The target is a YD repeat-containing protein from Prevotellaceae.

Target sequence: MSTIITTATIMAMYLNAAGSANSQYAYNADIENGQVNTMYVMNKSGNSLSGKLKYSYTYDAAGRLTAKTASRYNSLTGKYVPAFRLDFSYTADGYAVERCTWNSRNKSFNRPDSRTEYRHEMSNVMAVTNYEWSDAEGKMLTVDNMLVMTQTNEYLLAGQL

Starting nanobody, numbered sequentially along the chain: DVQLVESGGGVVQPGGSLRLSCVASGYAVSLLIVGWYRQAPGKEREKVAHIFPDGSTDYADSAKGRFTISRDESKNTVYLQMNSLRPEDTAAYYCRAFNPDENRIYWGQGTLVTVSS

This is the structural model for those sequences.
Amino acid sequence: MSTIITTATIMAMYLNAAGSANSQYAYNADIENGQVNTMYVMNKSGNSLSGKLKYSYTYDAAGRLTAKTASRYNSLTGKYVPAFRLDFSYTADGYAVERCTWNSRNKSFNRPDSRTEYRHEMSNVMAVTNYEWSDAEGKMLTVDNMLVMTQTNEYLLAGQL
Amino acid sequence: DVQLVESGGGVVQPGGSLRLSCVASGYAVSLLIVGWYRQAPGKEREKVAHIFPDGSTDYADSAKGRFTISRDESKNTVYLQMNSLRPEDTAAYYCRAFNPDENRIYWGQGTLVTVSS
């Protein structure tokens, strides 16, 4: 049993969030060739919107999400500045996500500073393990474990209902 | 970045009730996996409850039937209603959020709950 993250997964997550009463945020997706290319997250203030975040997505040939790059809006310049990238990898029983922060001096992403693994343990149970890089140990160390029960675990963190 | 501020802790007698609040800022609470954890003196931190983006919930066995986690999106707040409190519920209670859009965990500073006569 495996879970993959697609455009449908991404859209379901944000549509659910956008449907919240009195939401503080607005969402706008740019869709190209049937896939979400970019998601804009904006702050609401009265009837006005201002930039907050931009997510850019890449996919493999099977339509699985492979990377998500986050850029933060700089209100002084009116531009989005890279902040981090999430890299997605898939296994027979789940998937993993690694976070790499942006290095503005090198104009490149650093090595992963965290990793999260999502694994099916039983038909209705998903194990979620969080890791953080330890400079002292020179490796990823477990910082949390979570078991998710219910049918929602297939779509929980990628936005499917 | 997400900030979490807990409130609602205090001293109550056995059988009493408390409601804990966790106010999130910086991100829509409906996009976060928000949970309550607790740590009693001399014990490891343990899960109490989670609420997931789709509104589904998960409870530790010790909390089932007595505690309820809920969310108010208009206030960007998650609650833990604790009923039928027992001395063994005495602990520091922490709000935790996992933000999958950032792949990051955030913790609040905690609120103390003491159940004693």

Every structure and every effect on binding described here is computed rather than measured.

The first variant, G26Y+Y27L, changes CDR1. The backbone of G26 hydrogen-bonds to target K52, and binder Y27 hydrogen-bonds to target Y25 and Y55. Carrying both mutations, the binder is predicted to bind worse than the starting design, which stays the working design. Neither new residue keeps a steady contact, and the pose shifts: binder A28 leaves target Y25, and L31 leaves target M13 and A17. The loop probably loses its hold, though neither mutation can be singled out.

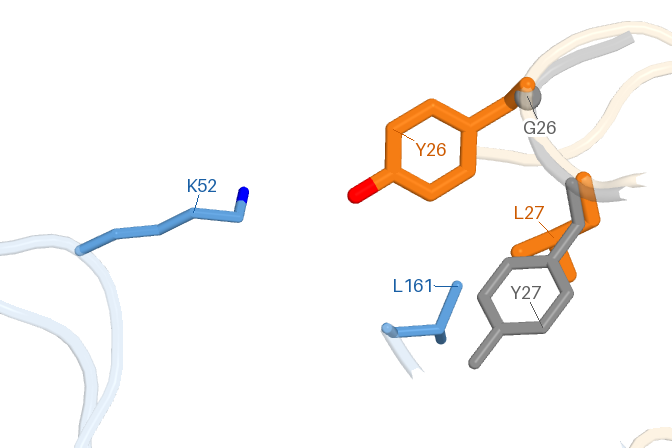
G26Y+Y27L near target K52 and L161, with the old binder laid onto the new pose, old side chains in gray, new ones in orange and target residues in blue. These views use one predicted model apiece and draw its polar contacts as dashes; the discussion ignores those that don't recur across predictions.

F98N+R104T changes CDR3, where F98 rests against target T116 and R104 lies along target R99 despite their shared positive charge. In this variant, the modelled bond with the target is much weaker than in the working design. No reliable pose emerges. Losing the aromatic surface may outweigh any relief of charge repulsion.

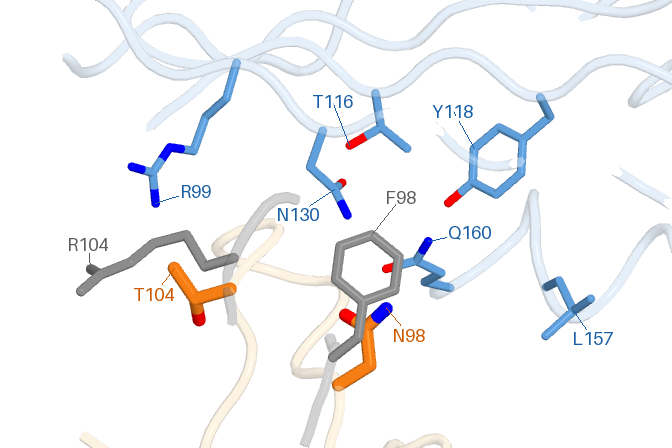
F98N+R104T with target R99, T116, Y118 and N130.

F98I+R104N replaces the same neighbours of target T116 and R99, this time keeping position 98 hydrophobic. The variant's predicted binding falls far short of the working design's. Again the placement is uncertain, so there are no new contacts to interpret, and either mutation could be responsible.

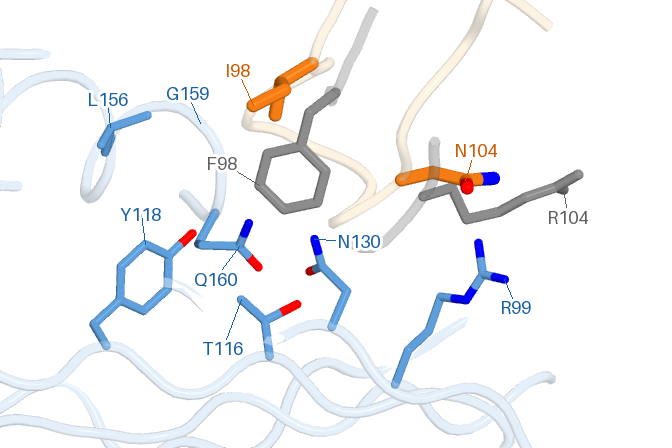
F98I+R104N with target R99, T116, Y118 and N130.

Next is N103V+R104K. In CDR3, N103 sits against target L86 and V97 and hydrogen-bonds to S114 and T116, while R104 flanks target R99. With this pair, the binder is expected to bind worse than the working design. V103 touches target L86, V97, R99, S114 and R115 but makes no hydrogen bonds, and K104 still puts a positive charge beside R99. The pose shifts, and binder G26 and Y27 lose their hydrogen bonds. Nonpolar contact may be a poor substitute for the asparagine's bonds, although the lysine could contribute too.

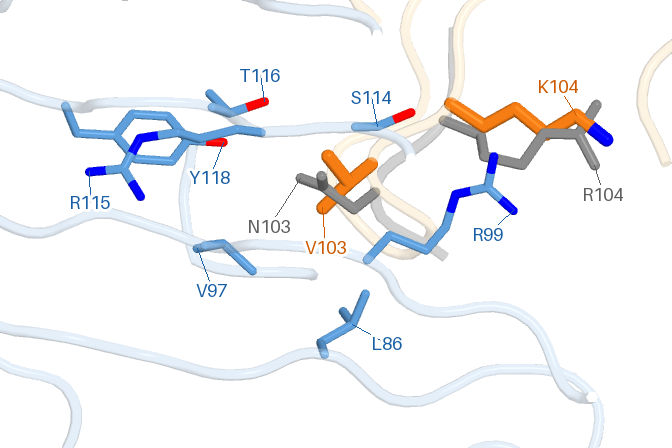
N103V+R104K with target L86, V97, R99, S114 and T116.

I105T alters a CDR3 residue that leans on target N130. In the I105T variant, the computed bond is far weaker than in the working design. The binder finds no dependable position. Threonine is smaller and more polar, so isoleucine's nonpolar bulk may be needed against the target or within the loop.

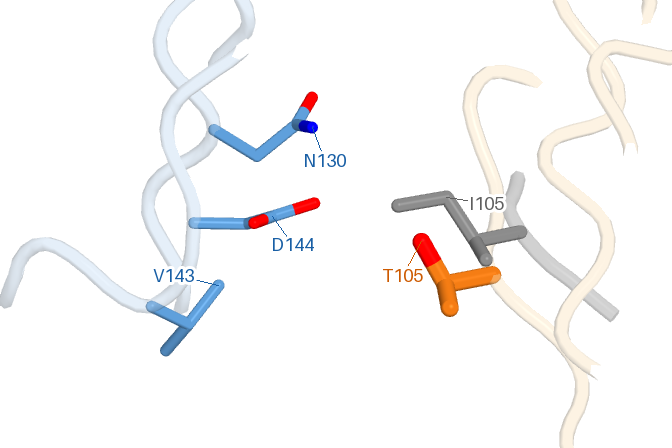
I105T with target N130, V143 and D144.

P100K replaces a CDR3 proline that only grazes target L86 and L157. The variant's predicted binding underperforms the working design by a wide margin. Its pose is unresolved, and such light contacts do not explain the drop. Proline may hold the loop in shape, and a charged lysine may sit poorly among leucines.

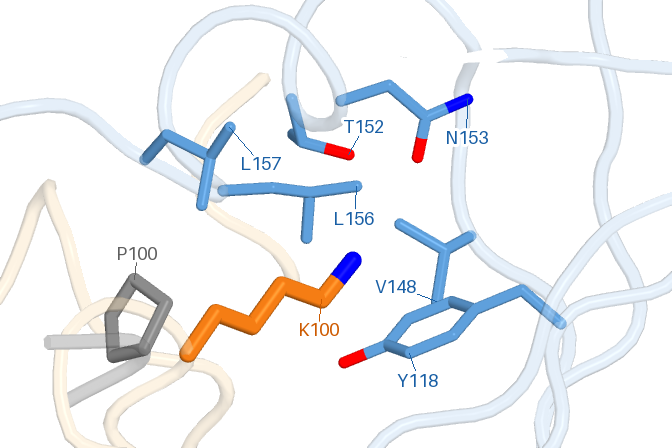
P100K with target Y118, V148, L156 and L157.

D101I changes a CDR3 aspartate that hydrogen-bonds to target Y14, touches Y55 and forms a salt bridge with K68. Carrying D101I, the binder is predicted to bind much worse than the working design. No trustworthy pose remains. A branched, wholly nonpolar side chain may be a poor fit beside these polar groups.

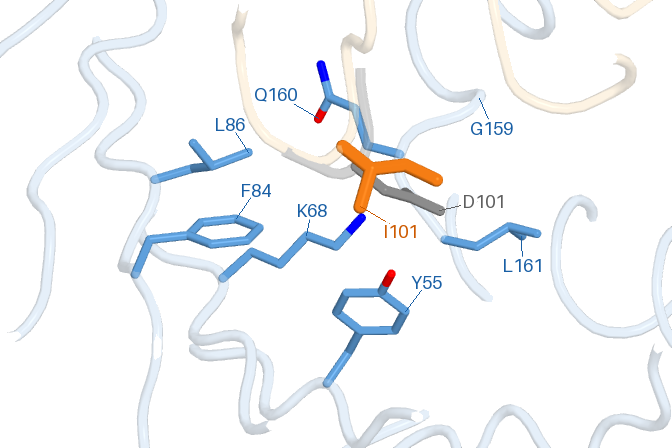
D101I with target Y55, K68, F84 and L86.

E102T follows along CDR3. E102 lies against target F84, and its backbone hydrogen-bonds to target R99. In this variant, the modelled bond is much weaker than in the working design. The complex cannot be placed with confidence. Threonine may be too short to reach F84, or its branching may disturb the backbone that meets R99.

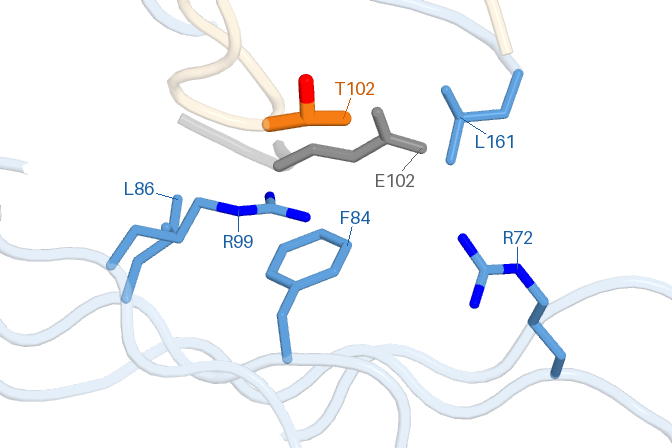
E102T with target R72, F84, L86 and R99.

F98I now appears alone, replacing the ring that rests on target T116. Its predicted binding trails the working design's by a long way. It too lacks a reliable pose, so this mutation is enough to produce the kind of loss seen with F98I+R104N. Position 98 seems to need phenylalanine's size or flat shape as well as its hydrophobicity.

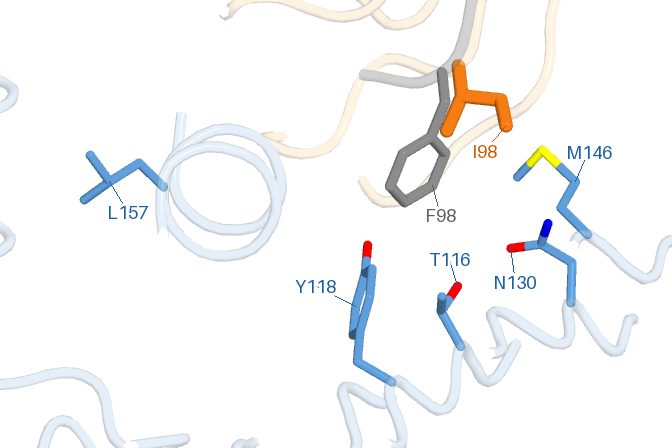
F98I with target T116, Y118, N130 and M146.

I33F enlarges a CDR1 residue that contacts target M146, L156 and L157. Carrying I33F, the binder is predicted to bind better, and this becomes the working design. F33 keeps a steady contact only with M146, while binder L31 loses target Y27 and binder D101 loses target Y55. These changes do not explain the gain, though an aromatic ring often pairs well with methionine.

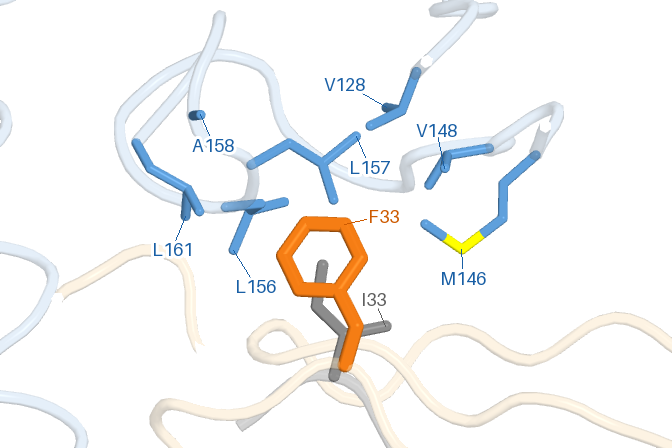
I33F with target V128, M146, V148 and L156.

On the I33F background, R104D reverses the charge of the CDR3 residue lying beside target R99. In the R104D variant, the computed bond is weaker than in the working design. D104 does form a salt bridge with R99, and binder F33 and F52 gain contacts with target V148 and M146, respectively. However, binder G26 and Y27 lose backbone hydrogen bonds. The contacts give no clear reason for the decline, but an opposite charge at 104 is evidently not enough to help.

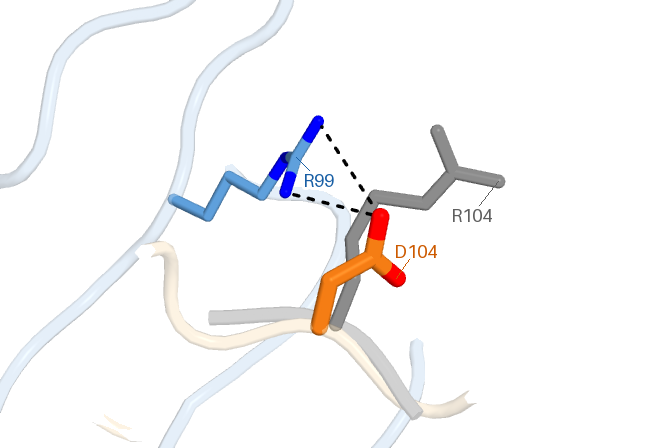
R104D with target R99.

L31G+D101H changes two loops. In CDR1, L31 touches target Y14 and A17, and in CDR3, D101 hydrogen-bonds to target Y14 and pairs with K68. The variant's predicted binding outperforms the working design, and both mutations are carried forward. G31 only brushes target A158 and G159, and H101 makes a backbone hydrogen bond to target K68. The pose shifts: binder G26 and Y27 give up backbone hydrogen bonds, while binder F52 gains target M146, D54 bonds to target T150 and N103 meets target V97. The gain may come from this reseating toward CDR2, and neither mutation can be credited alone. The salt bridge to K68 is dispensable in this setting, so its loss need not be what hurt D101I.

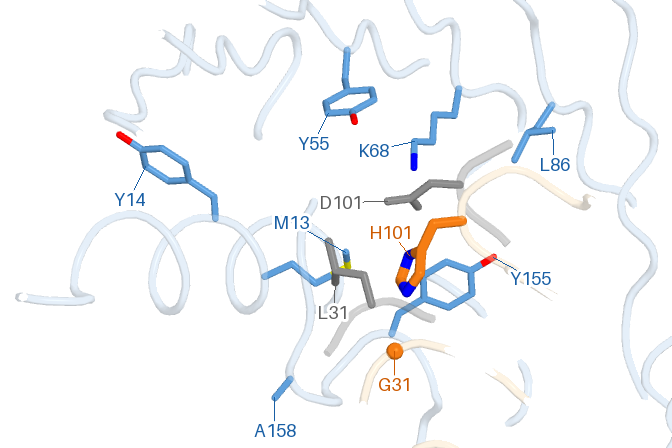
L31G+D101H with target M13, Y14, K68 and A158.

D54N removes the charge from the CDR2 residue that now hydrogen-bonds to target T150. With D54N, the binder is expected to bind better than the working design, and the mutation is kept. N54 hydrogen-bonds to the backbone of target M149 and rests on L156, while binder F33 gains target V128. A neutral amide can both donate and accept hydrogen bonds, and it is probably easier than a carboxylate to bury beside a leucine.

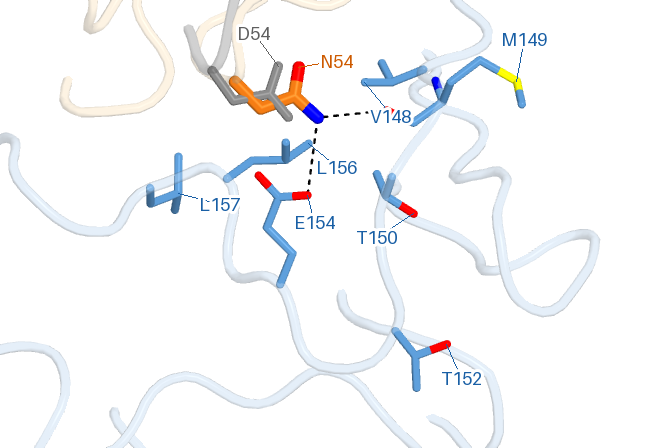
D54N with target V148, M149, T150 and L156.

F33R+D58F changes the CDR1 ring, now seated on target V128, M146 and L156, and a CDR2 aspartate that just reaches target L147. In this variant, the modelled bond is far weaker than in the working design. R33 hydrogen-bonds to target N130, and both new residues touch M146. Binder R96 loses its own bond to N130, F52 leaves target L147, and N54 loses target M149. Arginine may suit the hydrophobic patch poorly and compete with R96, but D58F could share the blame.

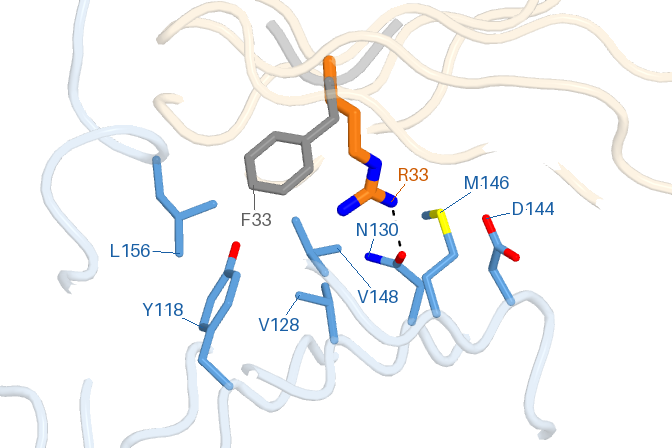
F33R with target V128, N130, M146 and L156.

F33N puts a small polar residue in place of the ring on target V128, M146 and L156. The variant's predicted binding falls well below the working design's. N33 retains only M146. Binder F52, P53 and P100 pick up target Y155, but F52 loses target L147 and F98 loses target N130. As a single mutation, this supports the inference that position 33 needs a sizeable nonpolar side chain.

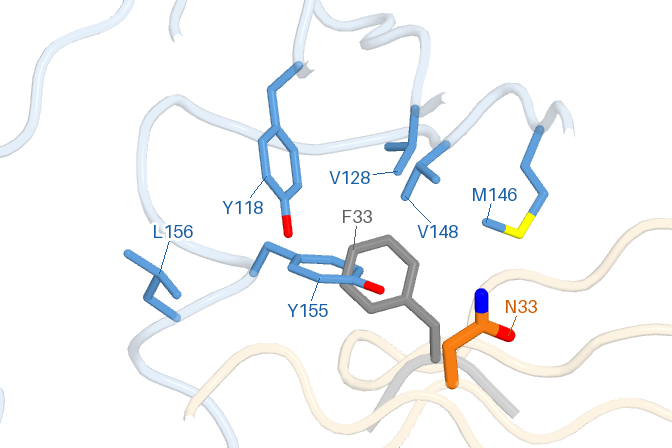
F33N with target V128, M146, V148 and L156.

F33W+F98Q replaces both F33, on target V128, M146 and L156, and F98, on target T116 and N130. Carrying this pair, the binder is predicted to bind much worse than the working design. W33 spreads over target Y118, V128, M146 and V148, and Q98 hydrogen-bonds to target N130. Meanwhile, binder framework residues Y37 and K47 lose their bonds to target D144, and K47 also loses the N145 backbone. Tryptophan may be too large, but the earlier F98I result makes losing F98 an equally plausible cause.

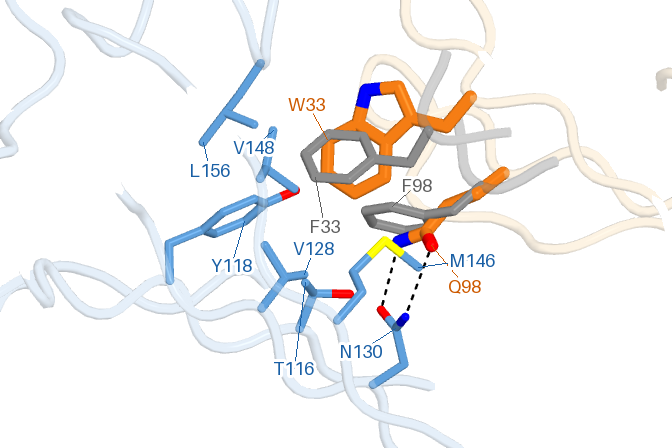
F33W+F98Q with target T116, Y118, V128, N130 and M146.

The best design overall is L31G+I33F+D54N+D101H. It is predicted to bind far better than the starting nanobody, and its interface is modelled with confidence.

Final sequence: DVQLVESGGGVVQPGGSLRLSCVASGYAVSGLFVGWYRQAPGKEREKVAHIFPNGSTDYADSAKGRFTISRDESKNTVYLQMNSLRPEDTAAYYCRAFNPHENRIYWGQGTLVTVSS

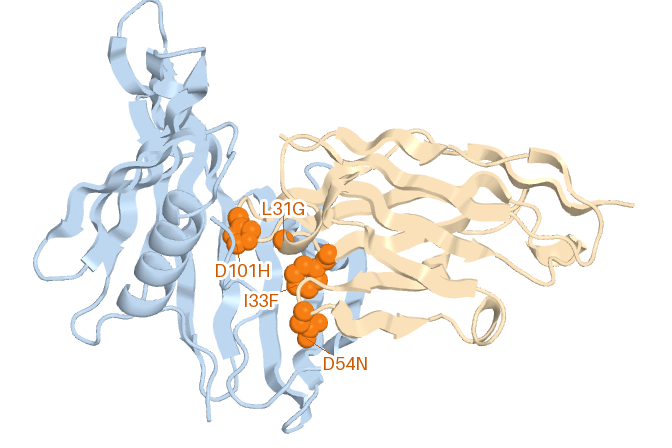
The whole final complex, with the target in pale blue, the binder in pale orange and side chains that differ from the start as orange spheres.

Against this target, the predictions favor nonpolar cover over the patch formed by V128, M146, L147, V148 and L156. Binder F33 and F52 supply it, with H50 also on M146. At position 33, phenylalanine does better than isoleucine and far better than asparagine. At the patch's edge, binder position 54 favors a neutral amide that can bond to the target's M149 backbone. Target D144 is met by binder Y37, K47 and R96, an arrangement that appears worth preserving, although none of these residues is mutated.

In CDR3, the predictions favor keeping an aromatic F98 on target T116 and N130, P100 beside target L157, a long E102 on target F84 and a hydrophobic I105 on target N130. N103, with its hydrogen bonds to target S114 and T116, also looks worth keeping, though it is only tested in a pair. H101 lies against target L157, Q160 and L161 and is favored together with G31.

The predictions disfavor a small polar residue at binder position 33, isoleucine at 98 or 101, lysine at 100 and threonine at 102 or 105. They also caution against judging a design by one attractive contact: D104 makes a salt bridge to target R99, yet the computed binding is better with the like-charged R104.